Designing a minibinder against Protein S100

The target is Protein S100 from Labeo rohita.

Target sequence: MPSKLEGAMDALITVFHNYSGSEGDKYKLSKGELKELLNSELTDFLTSQKDPMLVEKIMNDLDSNKDNEVDFNEFVVLVAALTVACNDFFQEQQKKKSKDEKKDK

Starting minibinder sequence: SESSEEDEELREIAREALRLLRENEEKTIRKLAKYVGEEKAREIVRKAIEMLKRAIREGRGLRLAVFNAAALLALVYYSQ

Here is the predicted structure of the unmutated complex.
Amino acid sequence: MPSKLEGAMDALITVFHNYSGSEGDKYKLSKGELKELLNSELTDFLTSQKDPMLVEKIMNDLDSNKDNEVDFNEFVVLVAALTVACNDFFQEQQKKKSKDEKKDK
Amino acid sequence: SESSEEDEELREIAREALRLLRENEEKTIRKLAKYVGEEKAREIVRKAIEMLKRAIREGRGLRLAVFNAAALLALVYYSQ
């Protein structure tokens, strides 16, 4: 049984609820709370990003219902889209570094 | 060293995440499509699967691949 995978999923839920709670609706994040969550919990990951517009671009794509709040479903969609986009960027950077080290062919 | 044991545990978690995500691929795409459209939903899920396969093979990027898969599986299992 993937207890560690379930742990990761539970951690996502727990982190979401830690930041969504000061308002009466404890299942939604404001845009400000979401940015605080990302900066506090993904600091090392986001610090390595050089495109400060990446998060905003993805949020704009996701905010189809335009309520300025993010429910849990929207949060996990944002996390997945951000992770994929950032991974593509990191992989291109790593490929260039690898070519420099193995240079030549 | 201690990091190599963590890497093996993460690799096993990544294999399980890969299995679950492949089993739930269509459901995940349908749920994502409500937010990003069908074309982007398929791309996100395909890339998540590719990230897992690559991370398992190379032993690098396992945390990121598992984190991404956990988000998608949470959408499937824990959303209404």

All the structures and binding outcomes that follow are a model's predictions, and none has been measured.

1. What does Ala74Val, in the binder's third helix, do to the starting design? It gives a better predicted binder. Alanine touches the target's Phe72, while valine keeps that contact and also reaches the target's Met9. Both neighbours are hydrophobic, so the branched side chain probably fills nonpolar space that a lone methyl group leaves open. This becomes the working design.

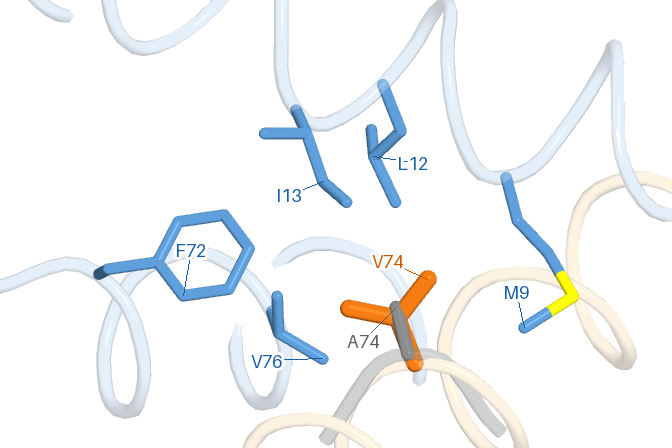
Ala74Val, with the old side chain in gray, the new one in orange, and the target's Met9, Leu12, Ile13, Phe72 and Val76 in blue. Each close-up shows one of several predicted models, with close polar atoms joined by dashes; the description keeps to bonds found in a majority of the models.

2. How do Asn68Gln and Tyr77Phe, both in the third helix, fare together? This design scores below the working design. Beforehand, the binder's Asn68 lies against the target's Thr83 and hydrogen bonds to it, while its Tyr77 rests on the target's Met9. Afterwards the model cannot place the binder reliably. A longer amide may spoil the hydrogen bond, or the tyrosine hydroxyl may matter, but the effects cannot be separated. Neither mutation is kept.

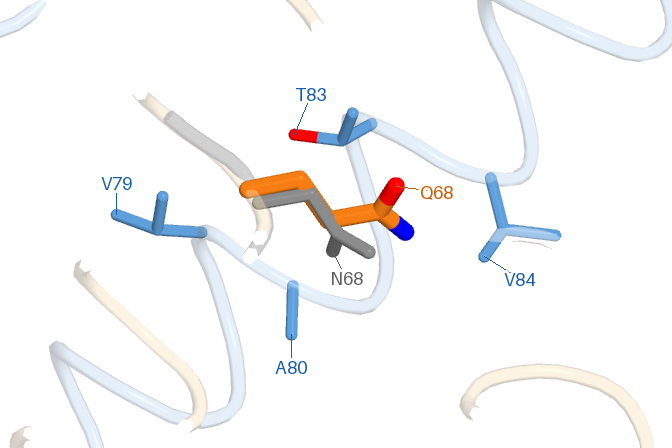
Asn68Gln beside the target's Val79, Ala80, Thr83 and Val84.

3. What follows from Tyr35Asn in the first helix? The design is less likely to bind, by the model. Tyrosine spreads across the target's Asn73, Glu74 and Val77, with a hydrogen bond to Asn73, whereas the mutant yields no dependable binding arrangement. Asparagine can also form hydrogen bonds, but it presumably lacks the reach and broad ring surface used here. The binder retains Tyr35.

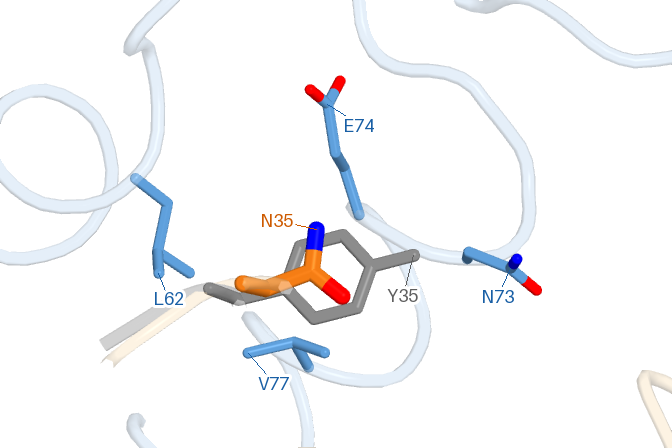
Tyr35Asn with the target's Leu62, Asn73, Glu74 and Val77.

4. Suppose Glu16Leu in the first helix is paired with Leu64Asp in the third: what then? The result is a far poorer predicted binder. In the working design, Glu16 touches the target's Leu5, and Leu64 sits against the target's Thr83, Cys86 and Asn87. The mutant's position on the target is too uncertain to give new contacts. Burying a charged aspartate in place of leucine is a plausible cause, though Glu16Leu may contribute. Both are dropped.

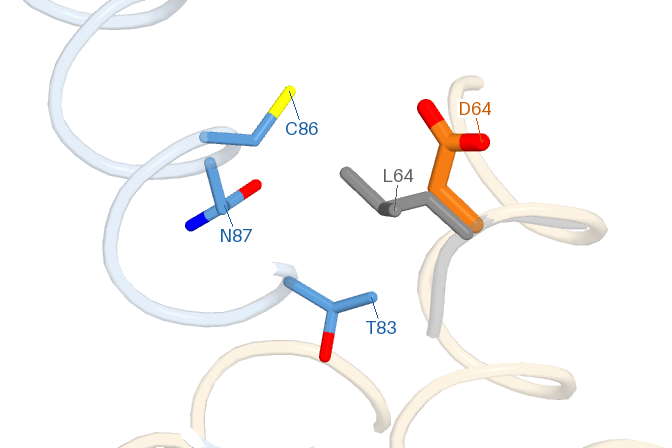
Leu64Asp, laid onto the earlier design's pose, near the target's Thr83, Cys86 and Asn87.

5. Where do Lys27Glu in the first helix and Gly61Met in the loop before the third take the design? Together they score above the working design. Binder position 27 has no lasting contact with the target in either form. Gly61 has none either, but methionine there reaches the target's Phe90, an aromatic partner well suited to a flexible nonpolar chain. The binder's Ile44 and Lys47 also pick up contacts with the target's Ala81 and Asp88, respectively. Methionine offers a possible explanation, but neither mutation is tested alone. Both are carried forward.

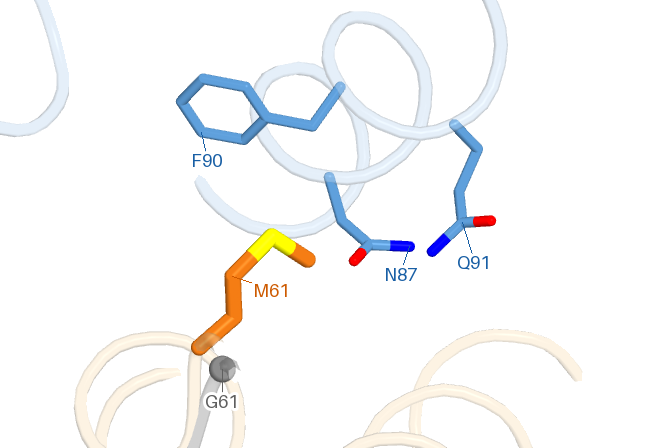
Gly61Met alongside the target's Asn87, Phe90 and Gln91.

6. What is the effect of Phe67Leu in the third helix? By the model, binding becomes more likely. Phenylalanine touches the target's Leu12, Leu42, Val79 and Thr83, and leucine retains only Val79 and Thr83. The binder's Ala71 now meets the target's Val76, while the contacts just gained by its Ile44 and Lys47 disappear. These changes do not readily explain the gain, though a smaller side chain may let the helix settle more comfortably. Leu67 joins the working design.

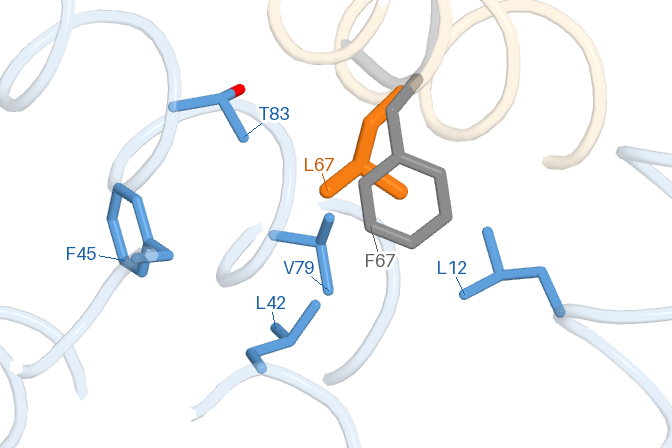
Phe67Leu among the target's Leu12, Leu42, Phe45, Val79 and Thr83.

7. And what of Arg54His in the second helix, combined with Leu67Trp in the third? This is a poorer predicted binder. Histidine loses arginine's contact with the target's Gln91. Tryptophan trades the target's Val79 and Thr83 for its Leu12, Leu42 and Phe45, and the binder's Leu73 gains a contact with the target's Leu5. A bulky ring may fit less well than leucine, as the phenylalanine comparison also suggests, but losing the arginine could matter too. Neither mutation stays.

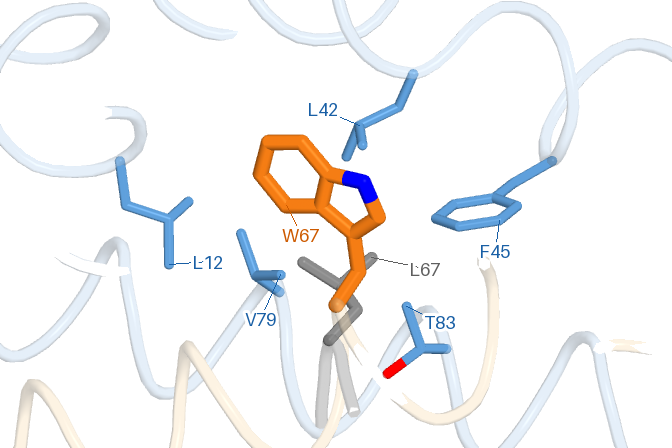
Leu67Trp with the target's Leu12, Leu42, Phe45, Val79 and Thr83.

8. How does the model respond to Asn24His in the first helix? The design scores about level with the working design. Neither side chain holds a steady contact with the target, which probably explains the indifference. Elsewhere, the binder's Lys47 meets the target's Asp88 and its Leu67 meets the target's Leu42, without evident benefit. Asparagine remains.

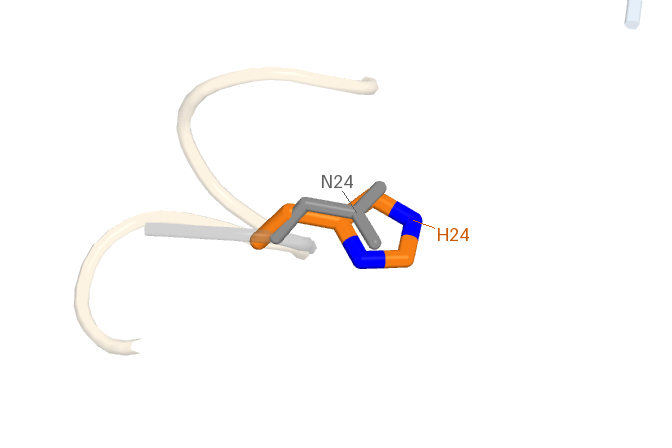
Asn24His, with no target residue near enough to draw.

9. What comes of Leu64Met in the third helix? Predicted binding is essentially unchanged. Leucine nestles among the target's Phe45, Thr83, Cys86, Asn87 and Phe90, and methionine keeps all of these except Phe90. This patch seems to accept either nonpolar chain of similar size, which fits the suspicion that aspartate's charge is a problem in design 4. The working design keeps leucine.

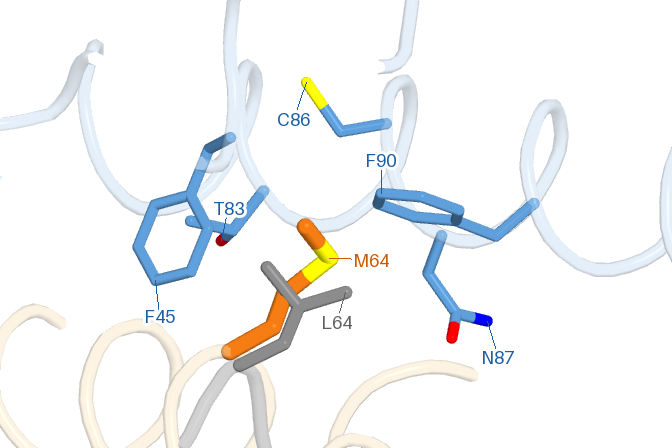
Leu64Met amid the target's Phe45, Thr83, Cys86, Asn87 and Phe90.

10. What happens with Ala70Val, also in the third helix? The design is a better predicted binder. Alanine only grazes the target's Met9 and Leu12, whereas valine presses against both and against the target's Ala8. Its extra methyl groups probably close a hydrophobic gap. Further away, the binder's Arg63 forms a salt bridge with the target's Asp44, and its Leu73 reaches the target's Leu5, while its Arg54 and Ala71 let go of the target's Gln91 and Val76, respectively. Val70 is carried forward.

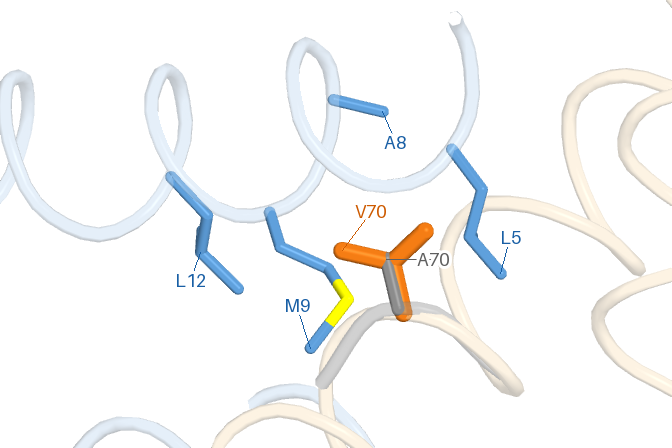
Ala70Val facing the target's Leu5, Ala8, Met9 and Leu12.

11. How does Ser79Gly, in the binder's tail, compare? It is about as likely to bind as the working design, by the model. Serine and glycine alike merely brush the target's Asn73, so removing the side chain seems to cost little. The binder's Glu43 also comes near the target's similarly charged Asp88, with no clear penalty. The mutation is not adopted.

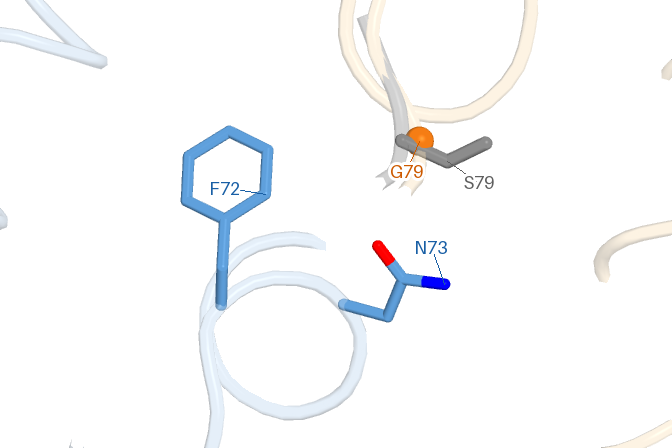
Ser79Gly near the target's Phe72 and Asn73.

12. What should we expect from Leu72Tyr in the third helix? This design scores far below the working design. Both side chains touch the target's Ala80, but contacts vanish elsewhere. The binder's Lys47 and Leu75 part from the target's Val84 and Val76, respectively, and its Arg63 loses the salt bridge to the target's Asp44. The larger, rigid ring may act as a wedge where the helices lie close, disturbing the wider fit. Leucine stays.

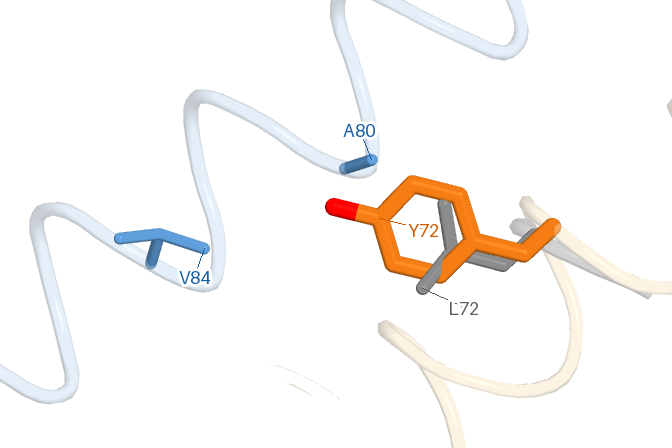
Leu72Tyr opposite the target's Ala80 and Val84.

13. What does Arg60Met do in the loop between the second and third helices? It makes neither a better nor a poorer predicted binder. Arginine has only a glancing contact with the target's Gln94, and methionine finds no steady partner. Unlike the methionine next door at binder position 61, it apparently has no nonpolar surface to settle on. It is set aside.

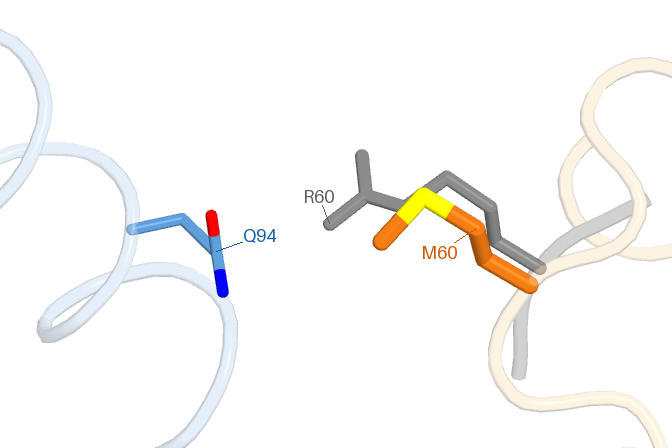
Arg60Met and the target's Gln94.

14. Where does Lys53Arg, in the second helix, land? It scores much the same as the working design. The mutation preserves a positive charge, and neither residue consistently engages the target, so arginine's additional hydrogen bonding capacity probably goes unused at the interface. Lysine is retained.

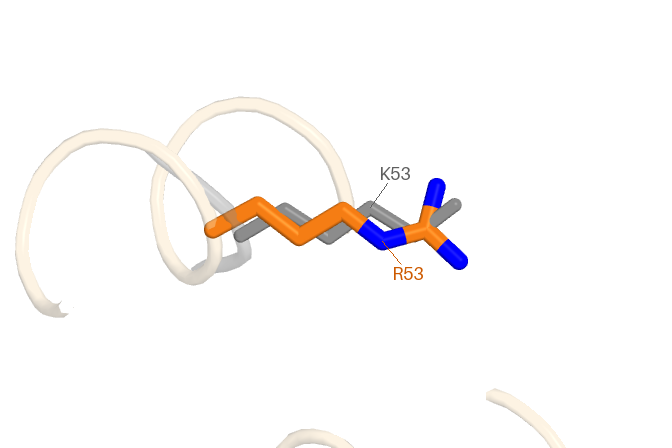
Lys53Arg, with no target residue within drawing distance.

15. What about Met51Tyr, in the same helix? The modelled likelihood of binding hardly moves. Methionine lies against the target's Val84 and Asn87. Tyrosine gives up Val84, keeps Asn87, reaches the target's Gln91 and hydrogen bonds to its Asp88. That aspartate also gains a contact with the binder's Lys47, but has the binder's negative Glu43 close by. The gains may simply offset the lost nonpolar contact and the repulsion. The working design keeps methionine.

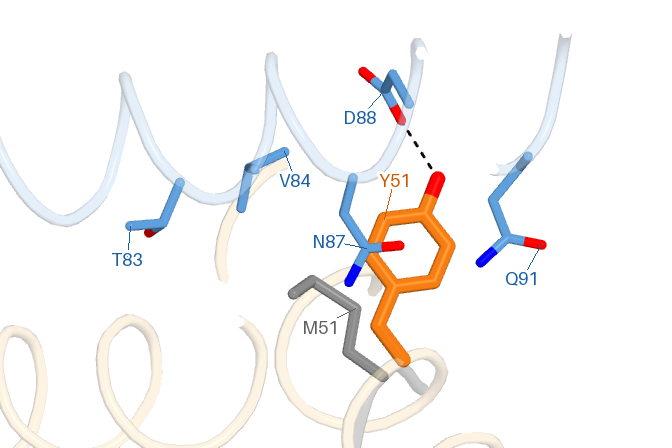
Met51Tyr beside the target's Thr83, Val84, Asn87, Asp88 and Gln91.

16. Back in the loop, how does Arg60Asn perform? The design is a comparable predicted binder. Asparagine skims the target's Gln94 just as arginine does, suggesting that neither length nor positive charge matters much at this edge of the interface. The mutation is not carried forward.

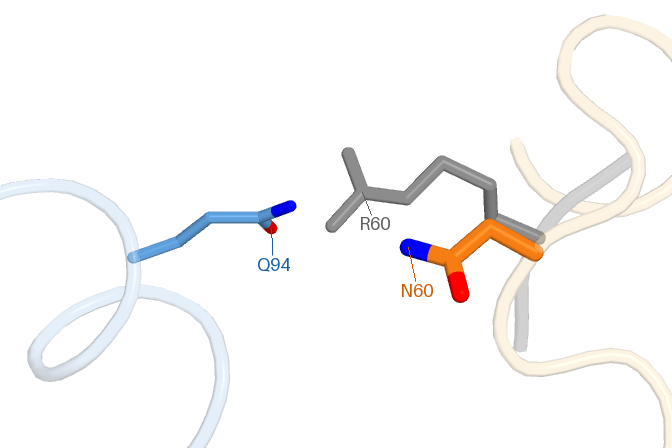
Arg60Asn near the target's Gln94.

17. And Arg60Leu, at that same position? It scores on a par with the working design. Arginine's faint contact with the target's Gln94 goes, and leucine establishes nothing lasting in its place. Charged, polar and nonpolar residues all fare alike here, probably because the side chain contributes little to the interface. Arginine stays.

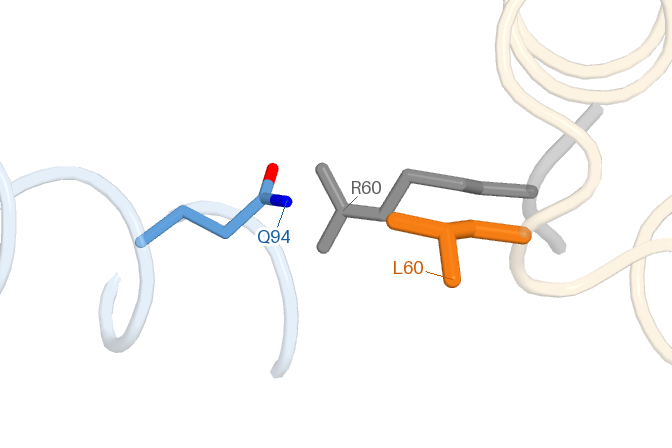
Arg60Leu with the target's Gln94.

18. What does Ala71Lys bring to the third helix? The design is far less likely to bind, by the model. Alanine tucks against the target's Val79 and Ala80, and with lysine the model finds no convincing placement for the binder. A long, charged side chain probably has neither room nor a compensating partner on this close, nonpolar surface. The mutation is discarded.

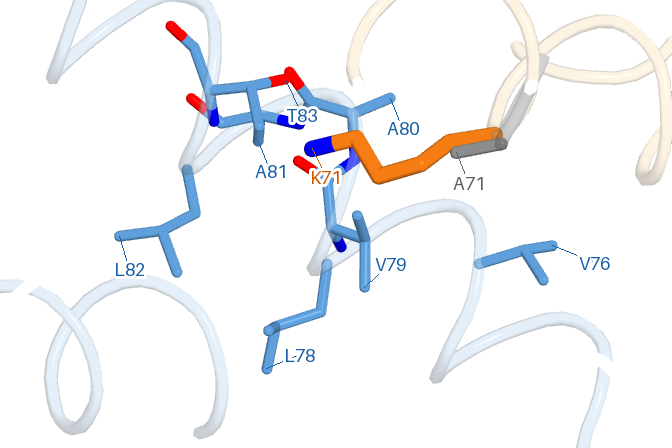
Ala71Lys, laid onto the earlier design's pose, with target residues including Val76, Val79, Ala80 and Thr83.

The best design overall is design 10, which carries Lys27Glu, Gly61Met, Phe67Leu, Ala70Val and Ala74Val. It scores far above the starting design, and the model is confident about its interface.

Final sequence: SESSEEDEELREIAREALRLLRENEEETIRKLAKYVGEEKAREIVRKAIEMLKRAIREGRMLRLAVLNAVALLVLVYYSQ

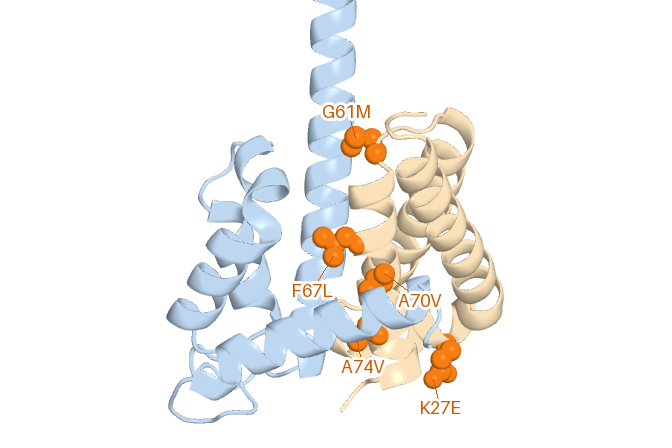
The whole final complex, with the target in pale blue, the binder in pale orange and the side chains that differ from the start as orange spheres.

So what does this target want from a binder? The predictions favor a closely fitted, largely hydrophobic third helix. Valines at binder positions 70 and 74 suit the target's surface around Met9 better than alanines. Leucine is favored over phenylalanine at position 67, facing the target's Val79 and Thr83, and either leucine or methionine serves at 64. Near the target's Ala80, the preference is for a small alanine at 71 and leucine at 72.

Around that core, the favored design retains Tyr35 and Asn68, which hydrogen bond to the target's Asn73 and Thr83. Its Glu9, Lys47 and Arg63 form salt bridges with the target's Lys4, Asp88 and Asp44, respectively, although no mutation tests these directly. Its Met61 reaches the target's Phe90, with a predicted benefit seen only alongside Lys27Glu.

The mutations tried at binder positions 24, 51, 53, 60 and 79 make little difference. What the predictions argue against is lysine at 71, tyrosine at 72, shortening Tyr35 to asparagine and, less certainly, a negative charge at 64 or tryptophan at 67. They favor modest nonpolar additions where there appears to be room, with bulk and charge kept away from places that already fit closely.